Designing a nanobody against a DUF4387 domain-containing protein

The target, a DUF4387 domain-containing protein: MSKLVELASTIRSKNAGVDHITFDILFSDPAAYEQVKASHVLTPERVAGLYHVAPERVVRFVTFDPARAIKFTIRRDQPSGSPGEGDVMGSQQYAPLLDLEVSG

The starting nanobody binder, numbered sequentially along its chain: EVQLVESGGGLVQPGGSLTLSCAASGFTSQIDFMAWYRQAPGKKRELVAGVFDPGMKNYMDSVKGRFTISRDNAKNSVYLQMNSLRAEDTAVYYCAAWEVSYNKSAPSYWGQGTLVTVSS

Computed backbone of the complex, before any changes:
Amino acid sequence: MSKLVELASTIRSKNAGVDHITFDILFSDPAAYEQVKASHVLTPERVAGLYHVAPERVVRFVTFDPARAIKFTIRRDQPSGSPGEGDVMGSQQYAPLLDLEVSG
Amino acid sequence: EVQLVESGGGLVQPGGSLTLSCAASGFTSQIDFMAWYRQAPGKKRELVAGVFDPGMKNYMDSVKGRFTISRDNAKNSVYLQMNSLRAEDTAVYYCAAWEVSYNKSAPSYWGQGTLVTVSS
């Protein structure tokens, strides 16, 4: 078992407008990229669960092989800084991804 | 017609530097990802460095800290600054571009390649 942060070369998030957050996971190692894809640790359903949003809120999910990248976007119900928001900075939204356990 | 034209290849000594340039023309939509690949004799073509709009970059491990990719959207150009070159960097370098990555059926485009030889 490896953590996603150990396999990826870059894990980033950023705000995309007022209520969208885009995530990018980039891999320098082709084997790590294939391992993460095969594990299904990152799927629309898994990320919806991880971020406590309804599945239809995962508005984009792309596995982009030419860059060895997995990209997805979620639409939050609550804009950054709203009451009940656990991460008001937006730039820390990738944190739940870091410790995801990847089989293999 | 979409065209990618590479330049800047040549012969260089170990430890030397080169800058590769790629000029893109004829695109009708946004280019999402531009990249440099290389292919050494007898080896598979491999991603060296790539840049997403608006600037997120990816590098192969062996070139990190030595190569820098950059993009000039005003000139539709991408550049690869190659420093501290080594013999294993010898290859034909290809520029590639993909329109909108959110559409997996979007076409990809490739240049004809520029040769980089690192040798004493």

All structures and binding effects here are model predictions, and experiments might show otherwise.

Trial 1 alters the binder by N58K, in CDR2. Its predicted grip on the target loosens. Neither version can be placed reliably on the target, so contacts cannot explain the loss. The starting design remains the current lead.

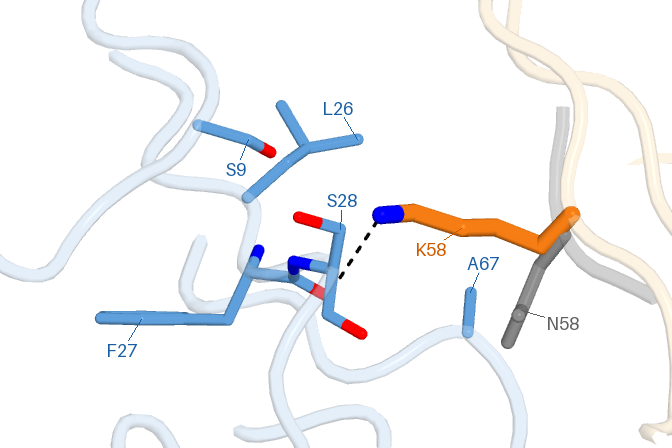
N58K near target L26, F27 and A67 (blue), old side chain gray and new orange, with the old binder laid onto the new pose. Dashes in these pictures mark polar contacts in a single prediction; only those that persist from model to model count as bonds in the text.

In trial 2, the F33V/F52M variant has impaired predicted binding. The swaps remove aromatic rings from CDR1 and CDR2, but with the binding position still uncertain, their separate effects are unknown. Both are dropped.

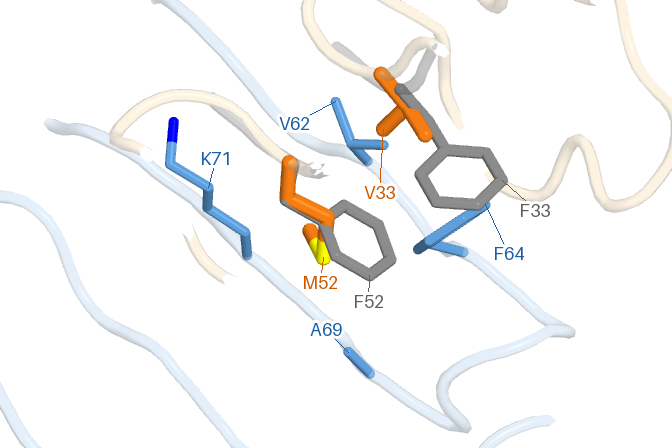
F33V/F52M near target V62, F64 and K71, with the old binder laid onto the new pose.

Trial 3 makes N58W, and the consequence for complex formation is a predicted loss. A bulky ring replaces a small amide, again with no dependable structure to interpret. The current lead stands.

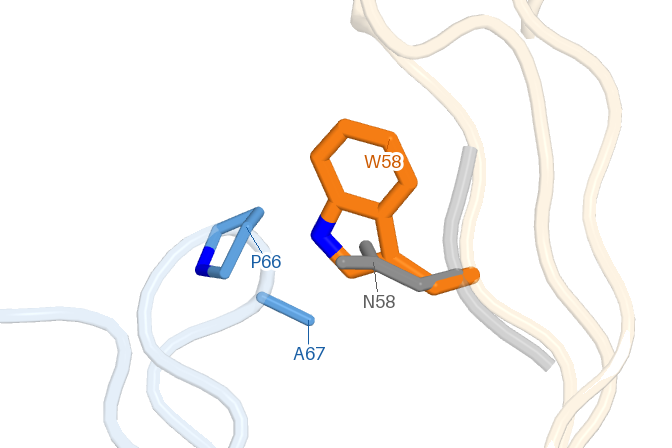
N58W near target P66 and A67, with the old binder laid onto the new pose.

Trial 4 changes CDR3 by W98F, and the modelled grip tightens. The binder now settles into a defined position, with F98 against target F64 and P66. The smaller ring probably fits this nonpolar patch more easily. This variant becomes the current lead.

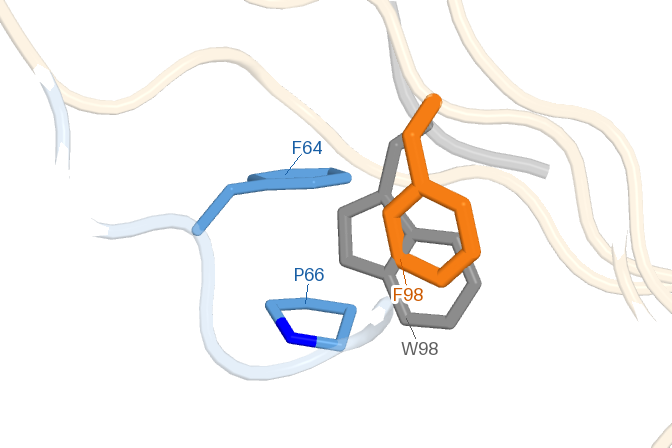
W98F beside target F64 and P66.

In trial 5, the V100I variant has improved predicted binding. In CDR3, valine makes no consistent contact, whereas isoleucine reaches target V62, F64 and K71. Binder Y102 also gains contact with target F61. One extra carbon may be enough to bury more of these target strands. The swap is kept.

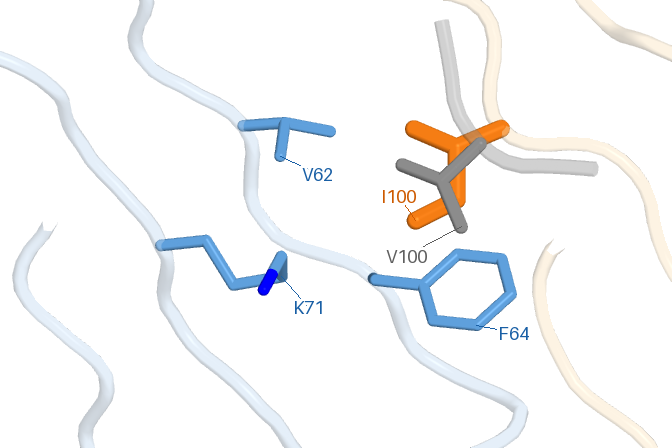
V100I beside target V62, F64 and K71.

Trial 6 brings P54D/K57T to CDR2, with a predicted gain in complex formation. Binder P54 only grazes target K14, while D54 forms salt bridges with both R12 and K14. Position 57 brushes target L26 before and after. Charge pairing is a plausible explanation, though neither swap is tested alone. Both join the current lead.

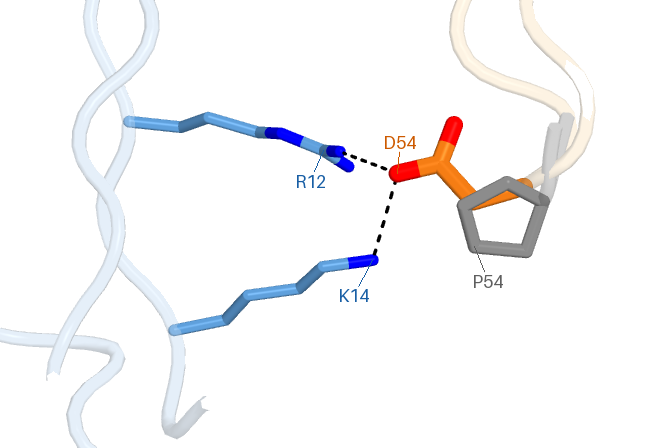
P54D beside target R12 and K14.

Trial 7 alters the binder by N58K/K104L, and its predicted grip loosens greatly. In the current lead, N58 rests against target L26 and hydrogen-bonds to the backbone of target F27 and A67, while K104 in CDR3 has no stable contact. The variant cannot be placed reliably, and both swaps are discarded.

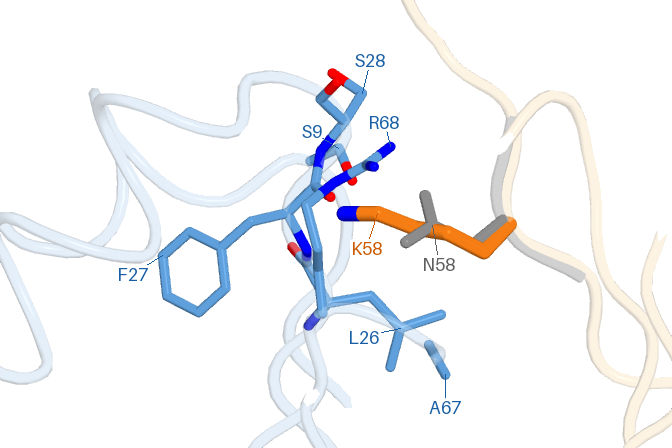
N58K near target L26, F27 and A67, with the variant laid onto the earlier design's pose.

In trial 8, the variant with N58K alone has severely impaired predicted binding. The defined position is lost again, so this swap does harm without K104L. Lysine is probably too long for the site, and its charged tip cannot reproduce an amide's hydrogen bonding. N58 stays.

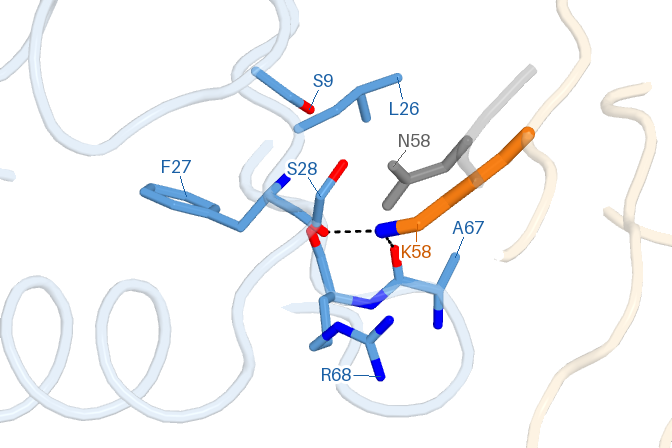
N58K among target L26, F27, A67 and R68.

Trial 9 makes F52M/Y102D, with a large predicted loss in complex formation. Binder F52 lies against target F64, A67 and K71, but methionine only skims K71. Binder Y102 covers target R60, F61 and V62, but aspartate holds no lasting contact. Other contacts rearrange: binder D32 gains a salt bridge to target R60, while binder D54 nears the like-charged target D24. Lost aromatic packing may drive the result, though the swaps cannot be separated. Neither is kept.

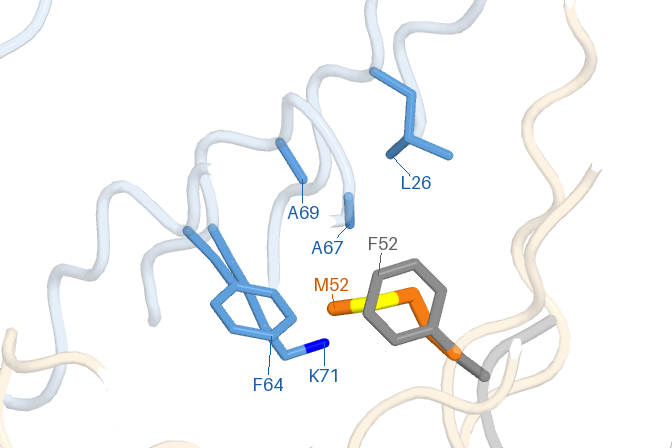
F52M beside target F64, A67 and K71.

Trial 10 changes the binder by N58I, loosening its modelled grip. Isoleucine still touches target L26, but its hydrocarbon side chain cannot hydrogen-bond to the backbone of F27 and A67. Packing alone seems insufficient here, and the current lead is unchanged.

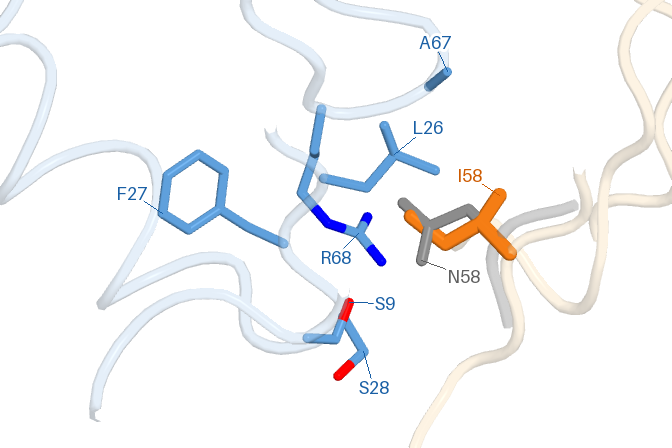
N58I beside target L26, F27 and A67.

In trial 11, the F33I/I100W variant is predicted to bind far worse. Binder F33 spans target F64, P66 and A67, whereas I33 reaches only F64. Position 100 leaves target V62, F64 and K71 for R60, and the whole binder shifts, losing the hydrogen bond from its framework Y37 to the target P66 backbone. Too little bulk at 33, too much at 100, or both may be responsible. The pair is dropped.

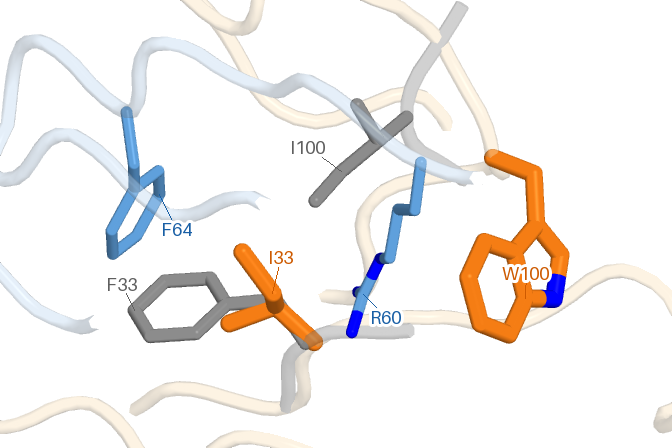
F33I/I100W near target R60 and F64, with the old binder laid onto the new pose.

Trial 12 makes N58Q/F98Y, and the computed consequence is a loss in binding. Both new side chains keep their predecessors' contacts. Elsewhere, binder F33 and Y102 lose touch with target P66 and F61 respectively, and binder K64 loses its hydrogen bond to target S28. Either larger side chain might nudge the interface out of place. Neither is carried forward.

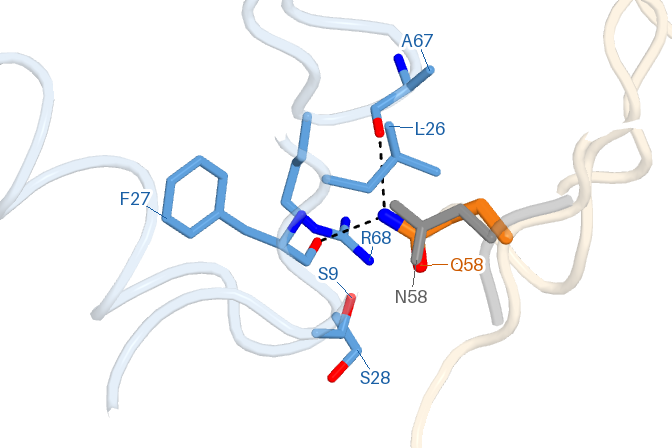
N58Q beside target L26, F27, S28 and A67.

Trial 13 alters the binder by N58M, and its expected grip weakens sharply. Methionine leans on target A67, giving up L26 and the backbone hydrogen bonds. Binder F52 trades target A67 for L26, and binder F33 and L47 also lose some packing. A long nonpolar chain here appears to unsettle the surrounding interface. The swap is rejected.

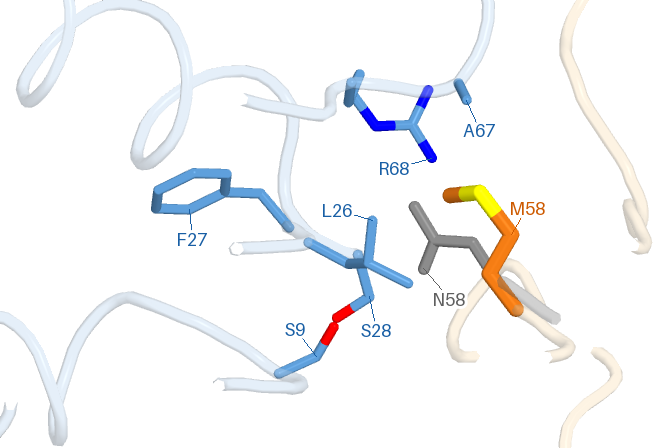
N58M beside target L26, A67 and R68.

In trial 14, the M56S/Y102W variant has greatly impaired predicted binding. In CDR2, M56 lies across target R12, D24 and L26, while serine offers only a hydrogen bond to R12. Binder W102 keeps target R60 but loses F61 and V62. Reduced packing at either site could explain the result, as could binder D54 again nearing target D24. The current lead stands.

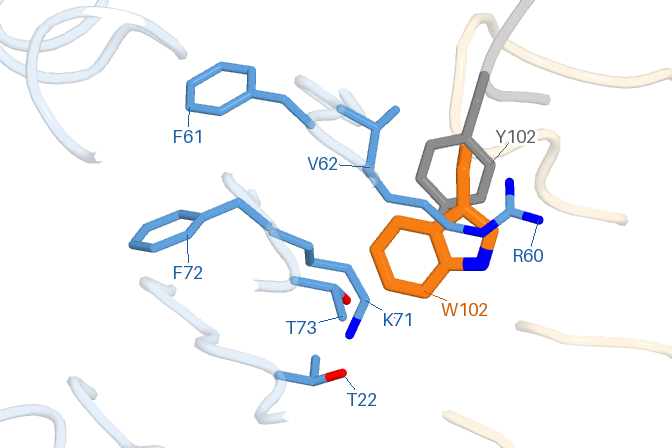
Y102W beside target R60, F61 and V62.

Trial 15 makes I31F/M56L, with a predicted gain in complex formation. Position 31 in CDR1 has no consistent contact before or after, and L56 meets the same target R12, D24 and L26 as methionine. Less flexible leucine might fit more snugly, but the contacts do not explain the gain or assign it to either swap. Both enter the current lead.

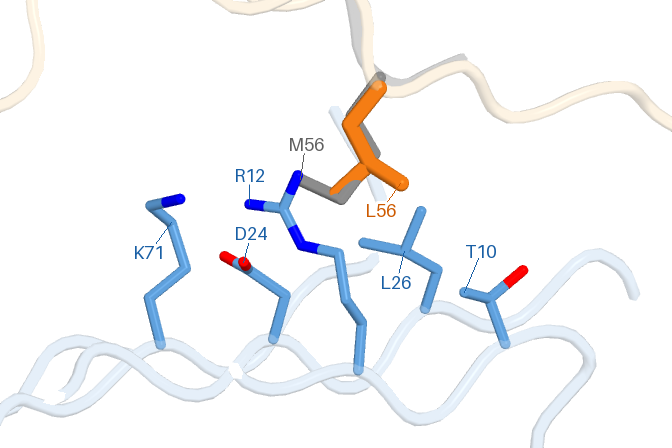
M56L beside target R12, D24 and L26.

Trial 16 changes the binder by F33D/N58D, and its predicted grip loosens drastically. The current lead's F33 packing and N58 hydrogen bonds give way to a complex with no reliable arrangement. Burying negative charges against nonpolar surface and backbone is probably costly, though each swap's share is unknown. Both are discarded.

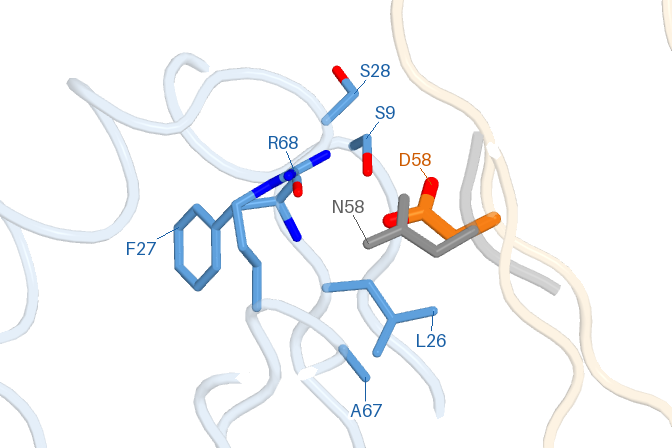
N58D near target L26, F27 and A67, with the variant laid onto the earlier design's pose.

The best design comes from trial 15 and carries I31F/P54D/M56L/K57T/W98F/V100I. It has a confidently modelled interface and is predicted to bind far better than the start.

Its sequence: EVQLVESGGGLVQPGGSLTLSCAASGFTSQFDFMAWYRQAPGKKRELVAGVFDDGLTNYMDSVKGRFTISRDNAKNSVYLQMNSLRAEDTAVYYCAAFEISYNKSAPSYWGQGTLVTVSS

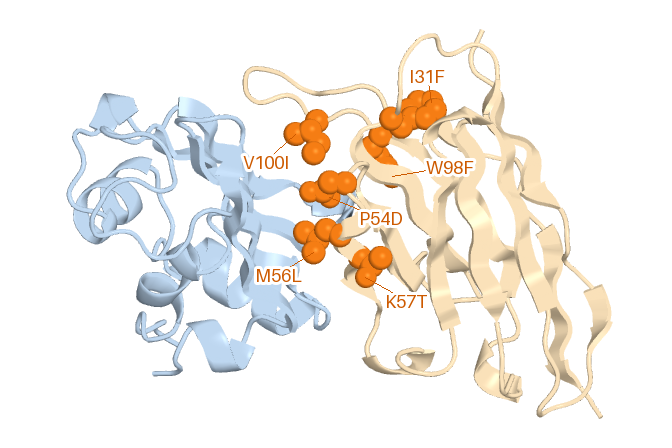
The final complex, target pale blue and binder pale orange, with side chains that differ from the start as orange spheres.

For this target, the predictions favor a closely fitted nonpolar core around its F64, supplied by binder F33, F52, F98 and I100, with binder Y102 covering target R60, F61 and V62. Size matters: phenylalanine outperforms tryptophan at 98, and isoleucine outperforms valine at 100. In the framework, Y37 hydrogen-bonds to the target P66 backbone, L47 meets target A67 and R68, and D61 and K64 hydrogen-bond to target S28, though no swap tests these positions.

In CDR2, the predictions favor asparagine at 58, a short neutral amide that bonds to the target backbone. Paired swaps also point to an acid at 54, facing target R12 and K14, and a medium-sized nonpolar residue at 56. The predictions disfavor lysine or hydrophobic residues at 58 and, on the less direct evidence of paired swaps, removing the rings at 33, 52 and 102 or placing tryptophan at 100 or 102.